# An antibody Fv against a GIY-YIG domain protein

The target was a GIY-YIG domain-containing protein from Xanthomonadales.

Target sequence: MKRDLVTATPAADAASQSPEADGAWCLYLIECRNGSYYAGITNRLDARYAAHVAGRGARYTRANPPLRLLGFRRYPDRASASRAEWQIKQLPRKRKLAFLLADSSQ

Starting Fv: VH: QVQLVQSGAEVKKPGASVKVSCKASGYTFTDYNMHWVRQAPGQGLEWMGYIHLKEGVTKYHQNFKDRVTMTRDTSISTAYMELSRLRSDDTAVYYCARSYDSTISRGPVGYWGQGTTVTVSS VL: DIVMSQSPSSLSASVGDRVTITCKSSQSLYLSFLGKTFLAWYQQKPGKSPKLLIYWASSRESGVPDRFSGSGSGTDFTLTISSLQPEDFATYYCQQSLKGSTFGQGTKLEIK

The two are predicted to dock like this:
């Protein structure tokens, strides 16, 4: 049985989300069926990934459907996540996953 | 059936290196991450790191970063962990363990190899 | 590193007893943007590899008897065995998987 980090997540407690949670935003990386990687940011990864799978996430992932979520990296706010999104988009494909996996010790 | 079969026991002298193999079957090898965890005699579990099997990207625990190398050969569905500059306190059982989820570096491990005993003694 | 502290280090109990094992992390394991808590519990019998019991703090893995349950949130977690059986003799480990990974030091459960 195949399991995915974003599958089987109950839609629990969206209304009770704490703003003090460390890493309230994330940078995420999707492997698309054409082999490319798509990067984005969100504060609701489960809903955002589901939107990509349903073809409502972005023009790129509508044209190149998601295969799997590769992972995420935590950021305290949208501004820092946005800067990281810009950085990862400048990297070649092979370097994107390493960037995502780097220690987020802030 | 998911199976992880590890190489046999090793006896090493201090200063040597050891390379443990972990052959996977029963699933698509590159869809999951492979973790390495060790357990010294009578002690708890110690996470060493993992490798993303498709891209070969690794993350090592800080305690092993200078001495561990994790690799794989996707053509034979085999992951490897090499530990260099061995010392007596590296004596342990070394496990490979596949990630539970198919996607990422985070989350539990679900399937474990049988373990490989490495003994480091002068 | 996120430190994982288990208690007790060992305990002895009788068949039929209710047993609790606690695990405390040095920082929260909950990620609000994903709605998941990165805490798992493992059972290890002597001479055997560990076996996953509980993931996401409270989800029971397939094939694990329903007498095993996980609870807690944030930094404080509990594994409960509601009615101890002879085959439950083992060492139990909690694991955080939010930042790298760290296991608790283990709890050895001896059954009289």

Residues were numbered sequentially along each chain, without an antibody numbering scheme. The site centred on the target strand from Arg68 to Arg74, flanked by a helix carrying Arg93, Leu97 and Leu101 and by a patch around Cys26, Asn43 and Leu45. All structures and binding effects were computed, so however plausible, they remain predictions. Each round mutated the parent sequence, meaning the best design up to that point.

## CDR-H3, CDR-L1 and the central strand

Round 1 changed heavy-chain isoleucine 104 to tyrosine and light-chain leucine 31 to tryptophan. The predicted binding outlook was strongly negative. Ile104 had rested against target Leu70 and Gly71, and Leu31 against target Phe72 and Arg74. The variant could not be placed reliably, so crowding by the larger rings was only a possible explanation.

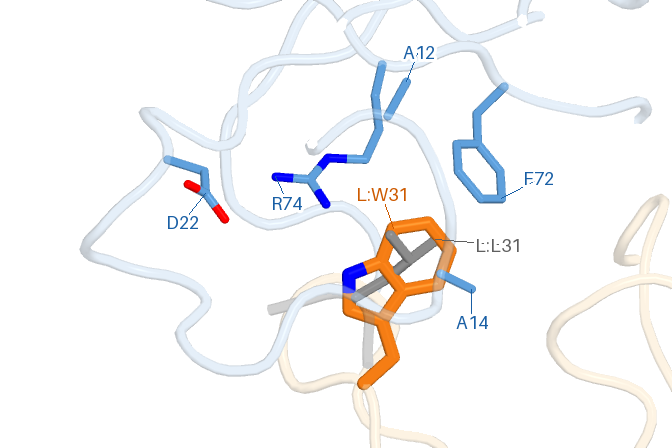
Light-chain leucine 31 to tryptophan near target Phe72 and Arg74, with the old side chain gray, the new one orange and target residues blue. Only one of the repeated predictions is pictured each time, with dashes for its possible hydrogen bonds; only those that persist from model to model count as bonds in the text.

Round 2, heavy-chain serine 102 to threonine with light-chain phenylalanine 33 to tyrosine, was predicted to give a worse binder. Ser102 had hydrogen-bonded to the backbone of target Arg3, while Phe33 had nestled among target residues including Trp25, Cys26, Leu45 and Phe72. No dependable complex emerged to show which mutation was responsible.

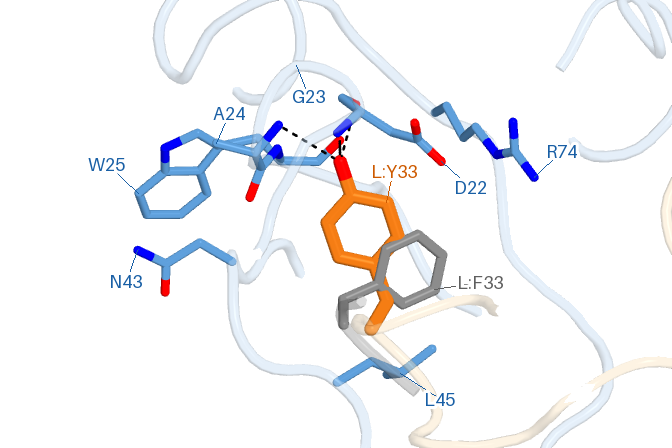
Light-chain phenylalanine 33 to tyrosine, with target Trp25, Asn43, Leu45 and Arg74.

Round 3 made three heavy-chain mutations: aspartate 101 to serine, isoleucine 104 to leucine and arginine 106 to glutamine. Predicted binding to the target improved. Leu104 formed a backbone hydrogen bond with target Leu69 and packed against Phe72, and neighbouring heavy-chain Ser105 paired with the backbone of target Leu70. Arg106 had sat near the similarly positive target Arg74; glutamine removed that charge and hydrogen-bonded to the backbone of target Phe72.

Strand pairing and reduced repulsion plausibly outweighed the contacts that heavy-chain positions 101 and 102 lost with the target's N-terminus. This variant became the parent sequence.

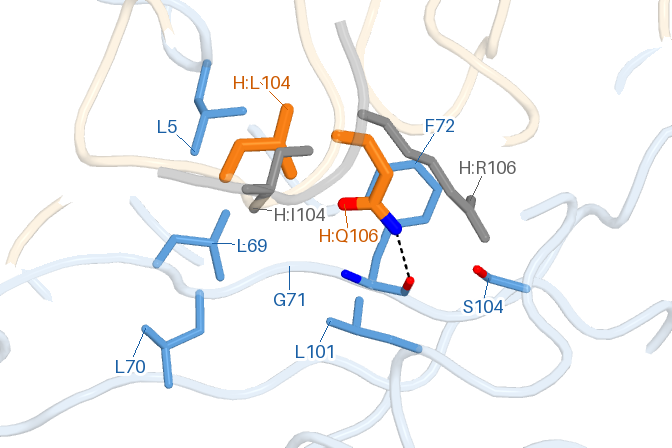
Heavy-chain isoleucine 104 to leucine and arginine 106 to glutamine, beside target Leu69 through Phe72.

## The light-chain loops and their neighbours

Round 4 combined heavy-chain valine 109 to phenylalanine with light-chain tyrosine 30 to leucine and lysine 99 to glutamate. The computed outlook for binding was negative. None of the original residues had held a stable target contact, and Glu99 only grazed target Arg74. Heavy-chain Ser105 lost its packing with target Leu101, but otherwise the contacts explained little.

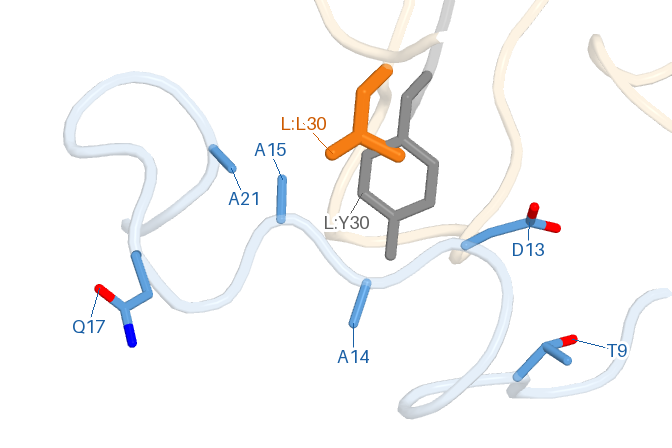
Light-chain tyrosine 30 to leucine, with target Asp13, Gln17 and Ala21.

Round 5, light-chain serine 32 to alanine and phenylalanine 33 to leucine, was modelled as a probably weaker binder. Leu33 kept the backbone hydrogen bonds to target Leu45 and Asp46 but lost the ring's packing against Leu45 and Phe72. Ala32 merely brushed target Ala21. The Fv shifted, and heavy-chain Leu104 and Ser105 lost their backbone pairing, suggesting that the two loops depended on each other for placement.

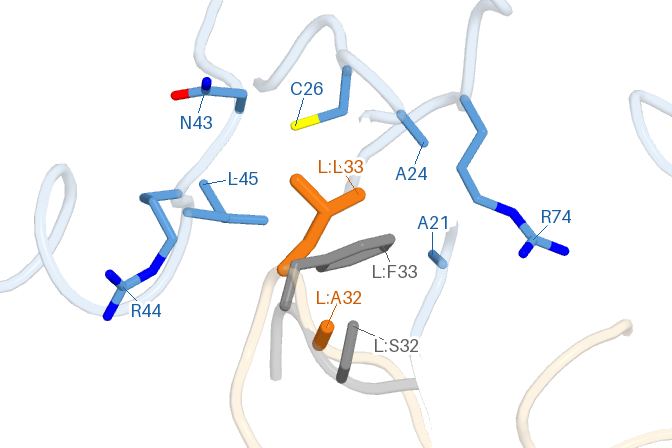
Light-chain phenylalanine 33 to leucine and serine 32 to alanine, with target Ala21, Cys26 and Leu45.

Round 6 changed light-chain serine 28 to methionine, serine 32 to threonine and phenylalanine 33 to tyrosine. Binding was predicted to be impaired. Thr32 gained a hydrogen bond to target Glu20, and Met28 lightly touched target Pro19. However, Tyr33 exchanged packing against target Phe72 and Arg74 for Ala24 and Arg44 in a shifted complex. The new peripheral contacts apparently did not compensate.

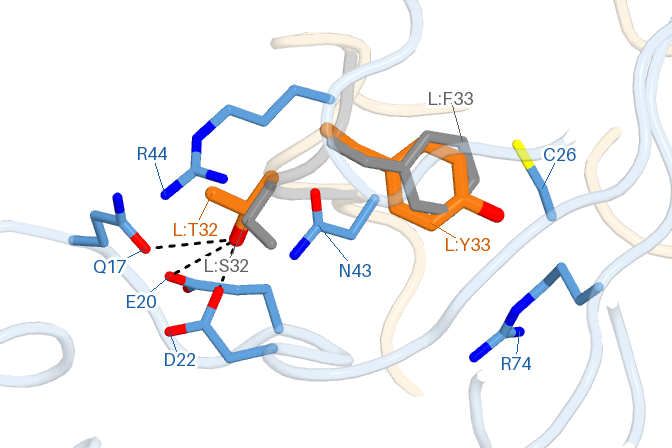
Light-chain phenylalanine 33 to tyrosine and serine 32 to threonine, with target Glu20, Asn43 and Arg44.

Round 7 took light-chain phenylalanine 33 to lysine and glycine 35 to serine. The predicted binding outlook was sharply negative. Phe33 had been extensively packed, whereas Gly35 had scarcely reached target Thr9. No trustworthy arrangement was found, though a positive charge would be expected to suit the partly nonpolar patch beside target Arg74 poorly.

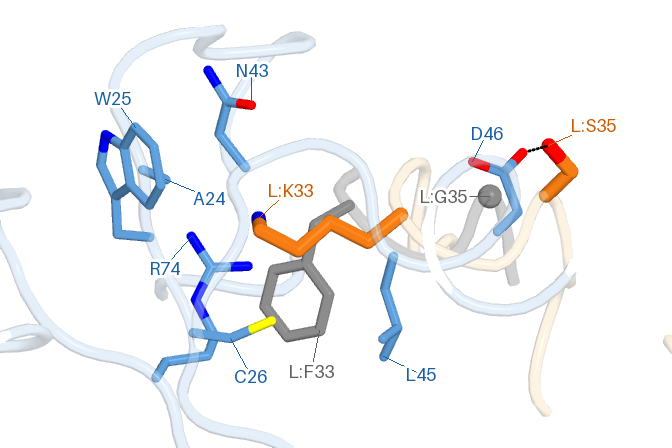
Light-chain phenylalanine 33 to lysine and glycine 35 to serine, with target Cys26, Leu45 and Arg74.

Round 8 joined heavy-chain leucine 104 to isoleucine with light-chain tyrosine 30 to leucine, threonine 37 to asparagine and leucine 98 to valine. For predicted binding, this was probably a neutral change. Ile104 packed against target Leu69, while the backbone bond to that residue passed to heavy-chain Thr103 and the pairing with target Leu70 was lost. Val98 met target Arg74 more fully, and Leu30 and Asn37 made no lasting contact. Gains and losses seemed to cancel, and the parent sequence was retained.

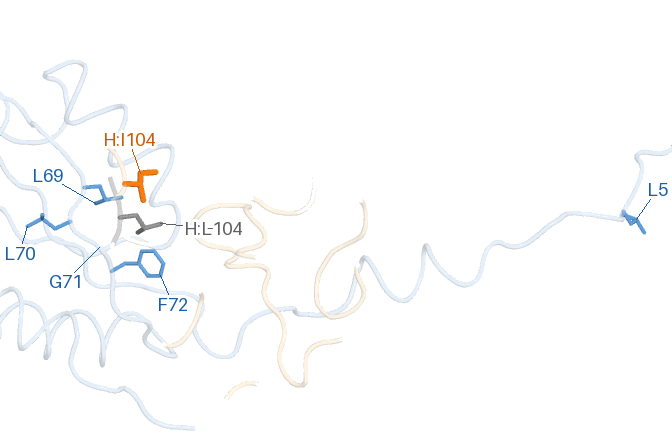
Heavy-chain leucine 104 to isoleucine, with target Leu5 and Leu69 through Phe72.

Round 9 changed light-chain phenylalanine 33 to asparagine and framework tyrosine 55 to leucine. Modelled binding was impaired. Asn33 preserved the backbone bonds but lost packing with target Cys26, Phe72 and Arg74, while position 55 had no stable contact before or after. Backbone bonds alone appeared insufficient at position 33.

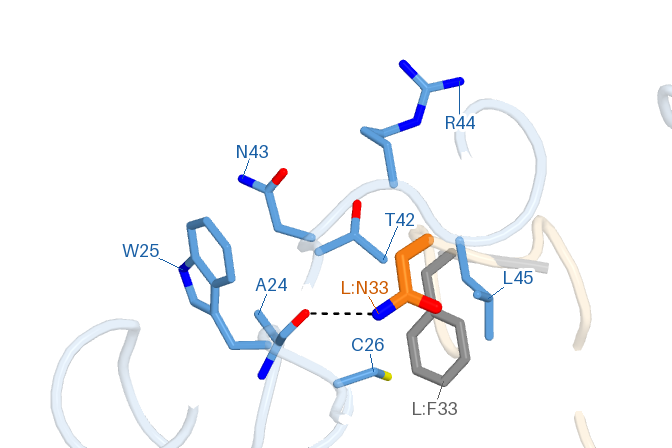
Light-chain phenylalanine 33 to asparagine, with target Cys26, Asn43 and Leu45.

## The heavy chain along the target helix

Round 10 introduced heavy-chain serine 105 to isoleucine with light-chain serine 32 to tryptophan, glycine 35 to lysine and lysine 99 to tyrosine. The predicted binding outlook was positive. Ile105 gave up serine's side-chain hydrogen bond but kept the backbone pairing with target Leu70 and the packing against target Leu101, which a nonpolar side chain probably suited better.

Trp32 and Tyr99 only skimmed target Arg44 and Asp103, respectively, and Lys35 brought a like charge near target Arg44. The complex also shifted, so no single mutation could be credited. All four entered the parent sequence.

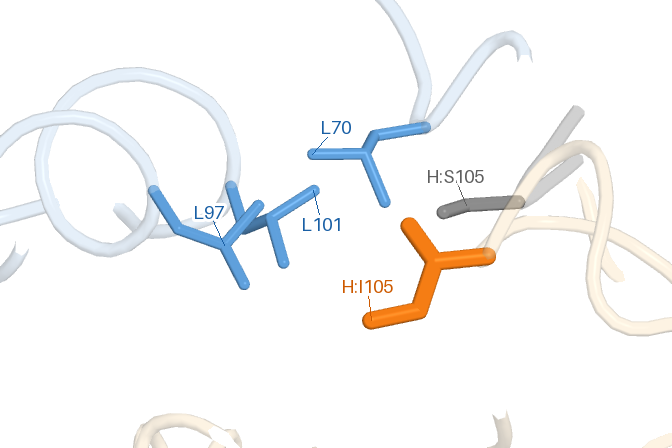
Heavy-chain serine 105 to isoleucine, with target Leu70, Leu97 and Leu101.

Round 11, heavy-chain glutamate 55 to aspartate with light-chain threonine 37 to asparagine, was predicted to yield a better binder. The shorter Asp55 kept the hydrogen bond to target Tyr37 and the salt bridge to target Arg93, but no longer packed against Leu97. Light-chain Asn37 had no steady partner. As the Fv resettled, light-chain Phe33 traded target Ala24 for Trp25, and light-chain Tyr99 came against target Arg74, so the benefit may have been indirect. Both mutations were carried forward.

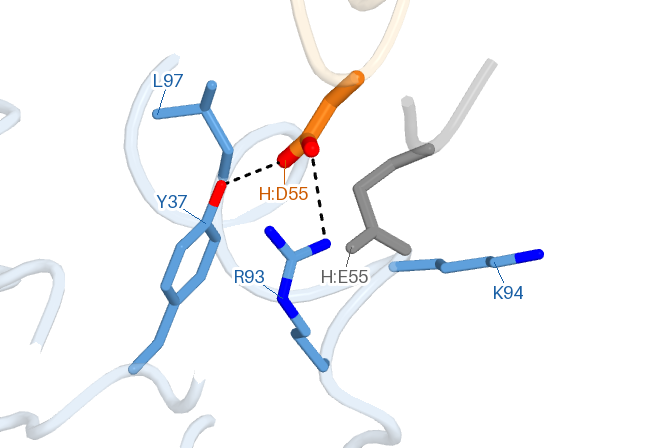
Heavy-chain glutamate 55 to aspartate, with target Tyr37, Arg93 and Leu97.

Round 12 returned heavy-chain aspartate 55 to glutamate and isoleucine 105 to serine. Predicted binding was severely impaired. Yet Glu55 regained target Leu97, Ser105 recovered its extra hydrogen bond to target Leu70, and heavy-chain Lys59 gained a salt bridge with target Asp103. These contacts did not explain the decline, which implied that Asp55, Ile105 or both mattered.

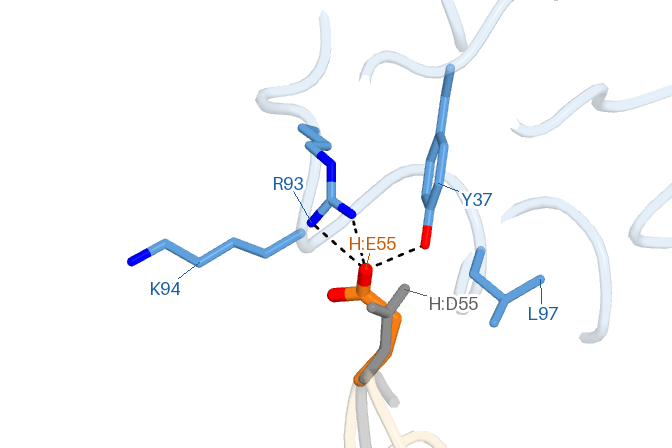
Heavy-chain aspartate 55 to glutamate, with target Tyr37, Arg93 and Leu97.

## The surfaces around target Phe72 and Leu45

Round 13 changed light-chain phenylalanine 33 to isoleucine, phenylalanine 38 to tyrosine and serine 58 to alanine. The computed binding outlook was strongly negative. Both phenylalanines had leaned on target Phe72, while Ser58 had hardly touched target Asp13. Disrupted aromatic packing was a reasonable guess, but the variant gave no reliable structure to check.

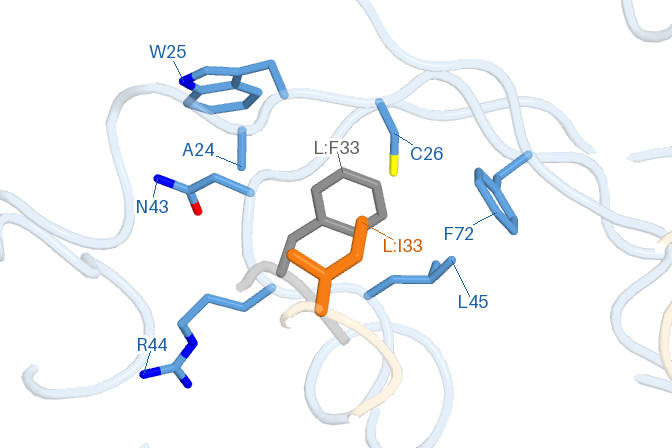
Light-chain phenylalanine 33 to isoleucine, with target Trp25, Leu45 and Phe72.

Round 14 combined heavy-chain tyrosine 50 to valine and valine 57 to leucine with light-chain leucine 34 to tyrosine and phenylalanine 38 to valine. The prediction was a much worse binder. Tyr50 and Val57 had covered the target helix at Leu97, Ala98 and Leu101. Leu34 and Phe38 had both met target Phe72, with Leu34 also reaching Leu45 and Asp46. Resizing side chains in both patches may have spoiled the fit, although the variant's placement was uncertain.

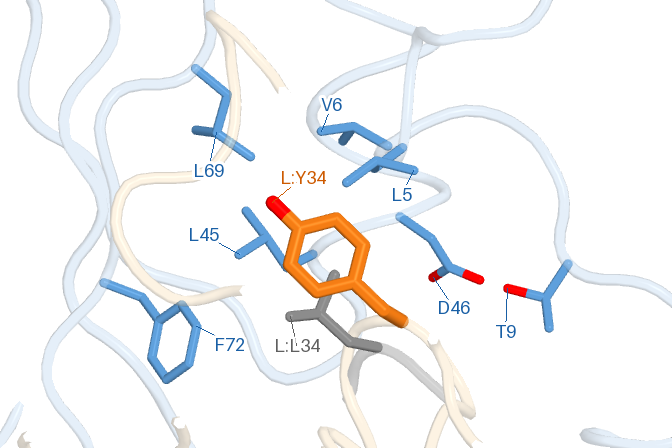
Light-chain leucine 34 to tyrosine, overlaid on the earlier design's pose, with target Leu45, Asp46 and Phe72.

Round 15 changed heavy-chain aspartate 31 to serine, along with light-chain phenylalanine 33 to leucine, lysine 35 to proline and tyrosine 55 to aspartate. Binding was predicted to be greatly impaired. Ser31 lost the salt bridge to target Arg68, and Leu33 kept its packing only against target Cys26 and Asn43. Light-chain Asp55 no longer engaged target Leu5. Pro35 removed the charge near target Arg44, but any benefit was apparently outweighed.

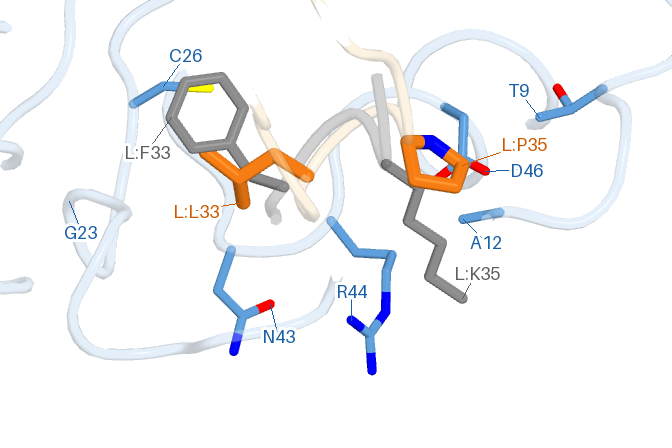
Light-chain phenylalanine 33 to leucine and lysine 35 to proline, with target Cys26, Asn43, Arg44 and Asp46.

## The whole interface

The best design came from round 11 and was predicted to bind far better than the start, with a confidently modelled interface. It carried the mutations of rounds 3, 10 and 11.

Final Fv: VH: QVQLVQSGAEVKKPGASVKVSCKASGYTFTDYNMHWVRQAPGQGLEWMGYIHLKDGVTKYHQNFKDRVTMTRDTSISTAYMELSRLRSDDTAVYYCARSYSSTLIQGPVGYWGQGTTVTVSS VL: DIVMSQSPSSLSASVGDRVTITCKSSQSLYLWFLKKNFLAWYQQKPGKSPKLLIYWASSRESGVPDRFSGSGSGTDFTLTISSLQPEDFATYYCQQSLYGSTFGQGTKLEIK

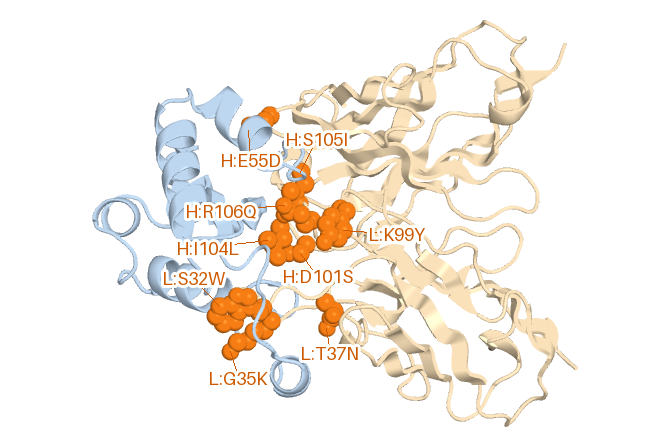
The final complex, with the target pale blue, the binder pale orange and side chains that differ from the start as orange spheres.

The predictions favored a CDR-H3 that paired its backbone with target Leu69 and Leu70, with aliphatic residues at heavy-chain positions 104 and 105 and a neutral hydrogen-bonding glutamine at 106. They favored acids facing two target arginines: heavy-chain Asp31 at Arg68 and the short heavy-chain Asp55 at Arg93. Heavy-chain Tyr50, His52 and Val57 supplied packing along the helix.

On the light chain, the favored arrangement had Phe33 spanning target Cys26, Leu45 and Phe72, supported by the binder's nonpolar Leu31, Leu34 and Phe38. Every variant that replaced Phe33 fared worse, even with tyrosine, though each carried other mutations too. With the same caution about combined mutations, the predictions argued against bulky rings at heavy-chain 104 or light-chain 31 and 34, and against trading central packing for polar contacts at the rim.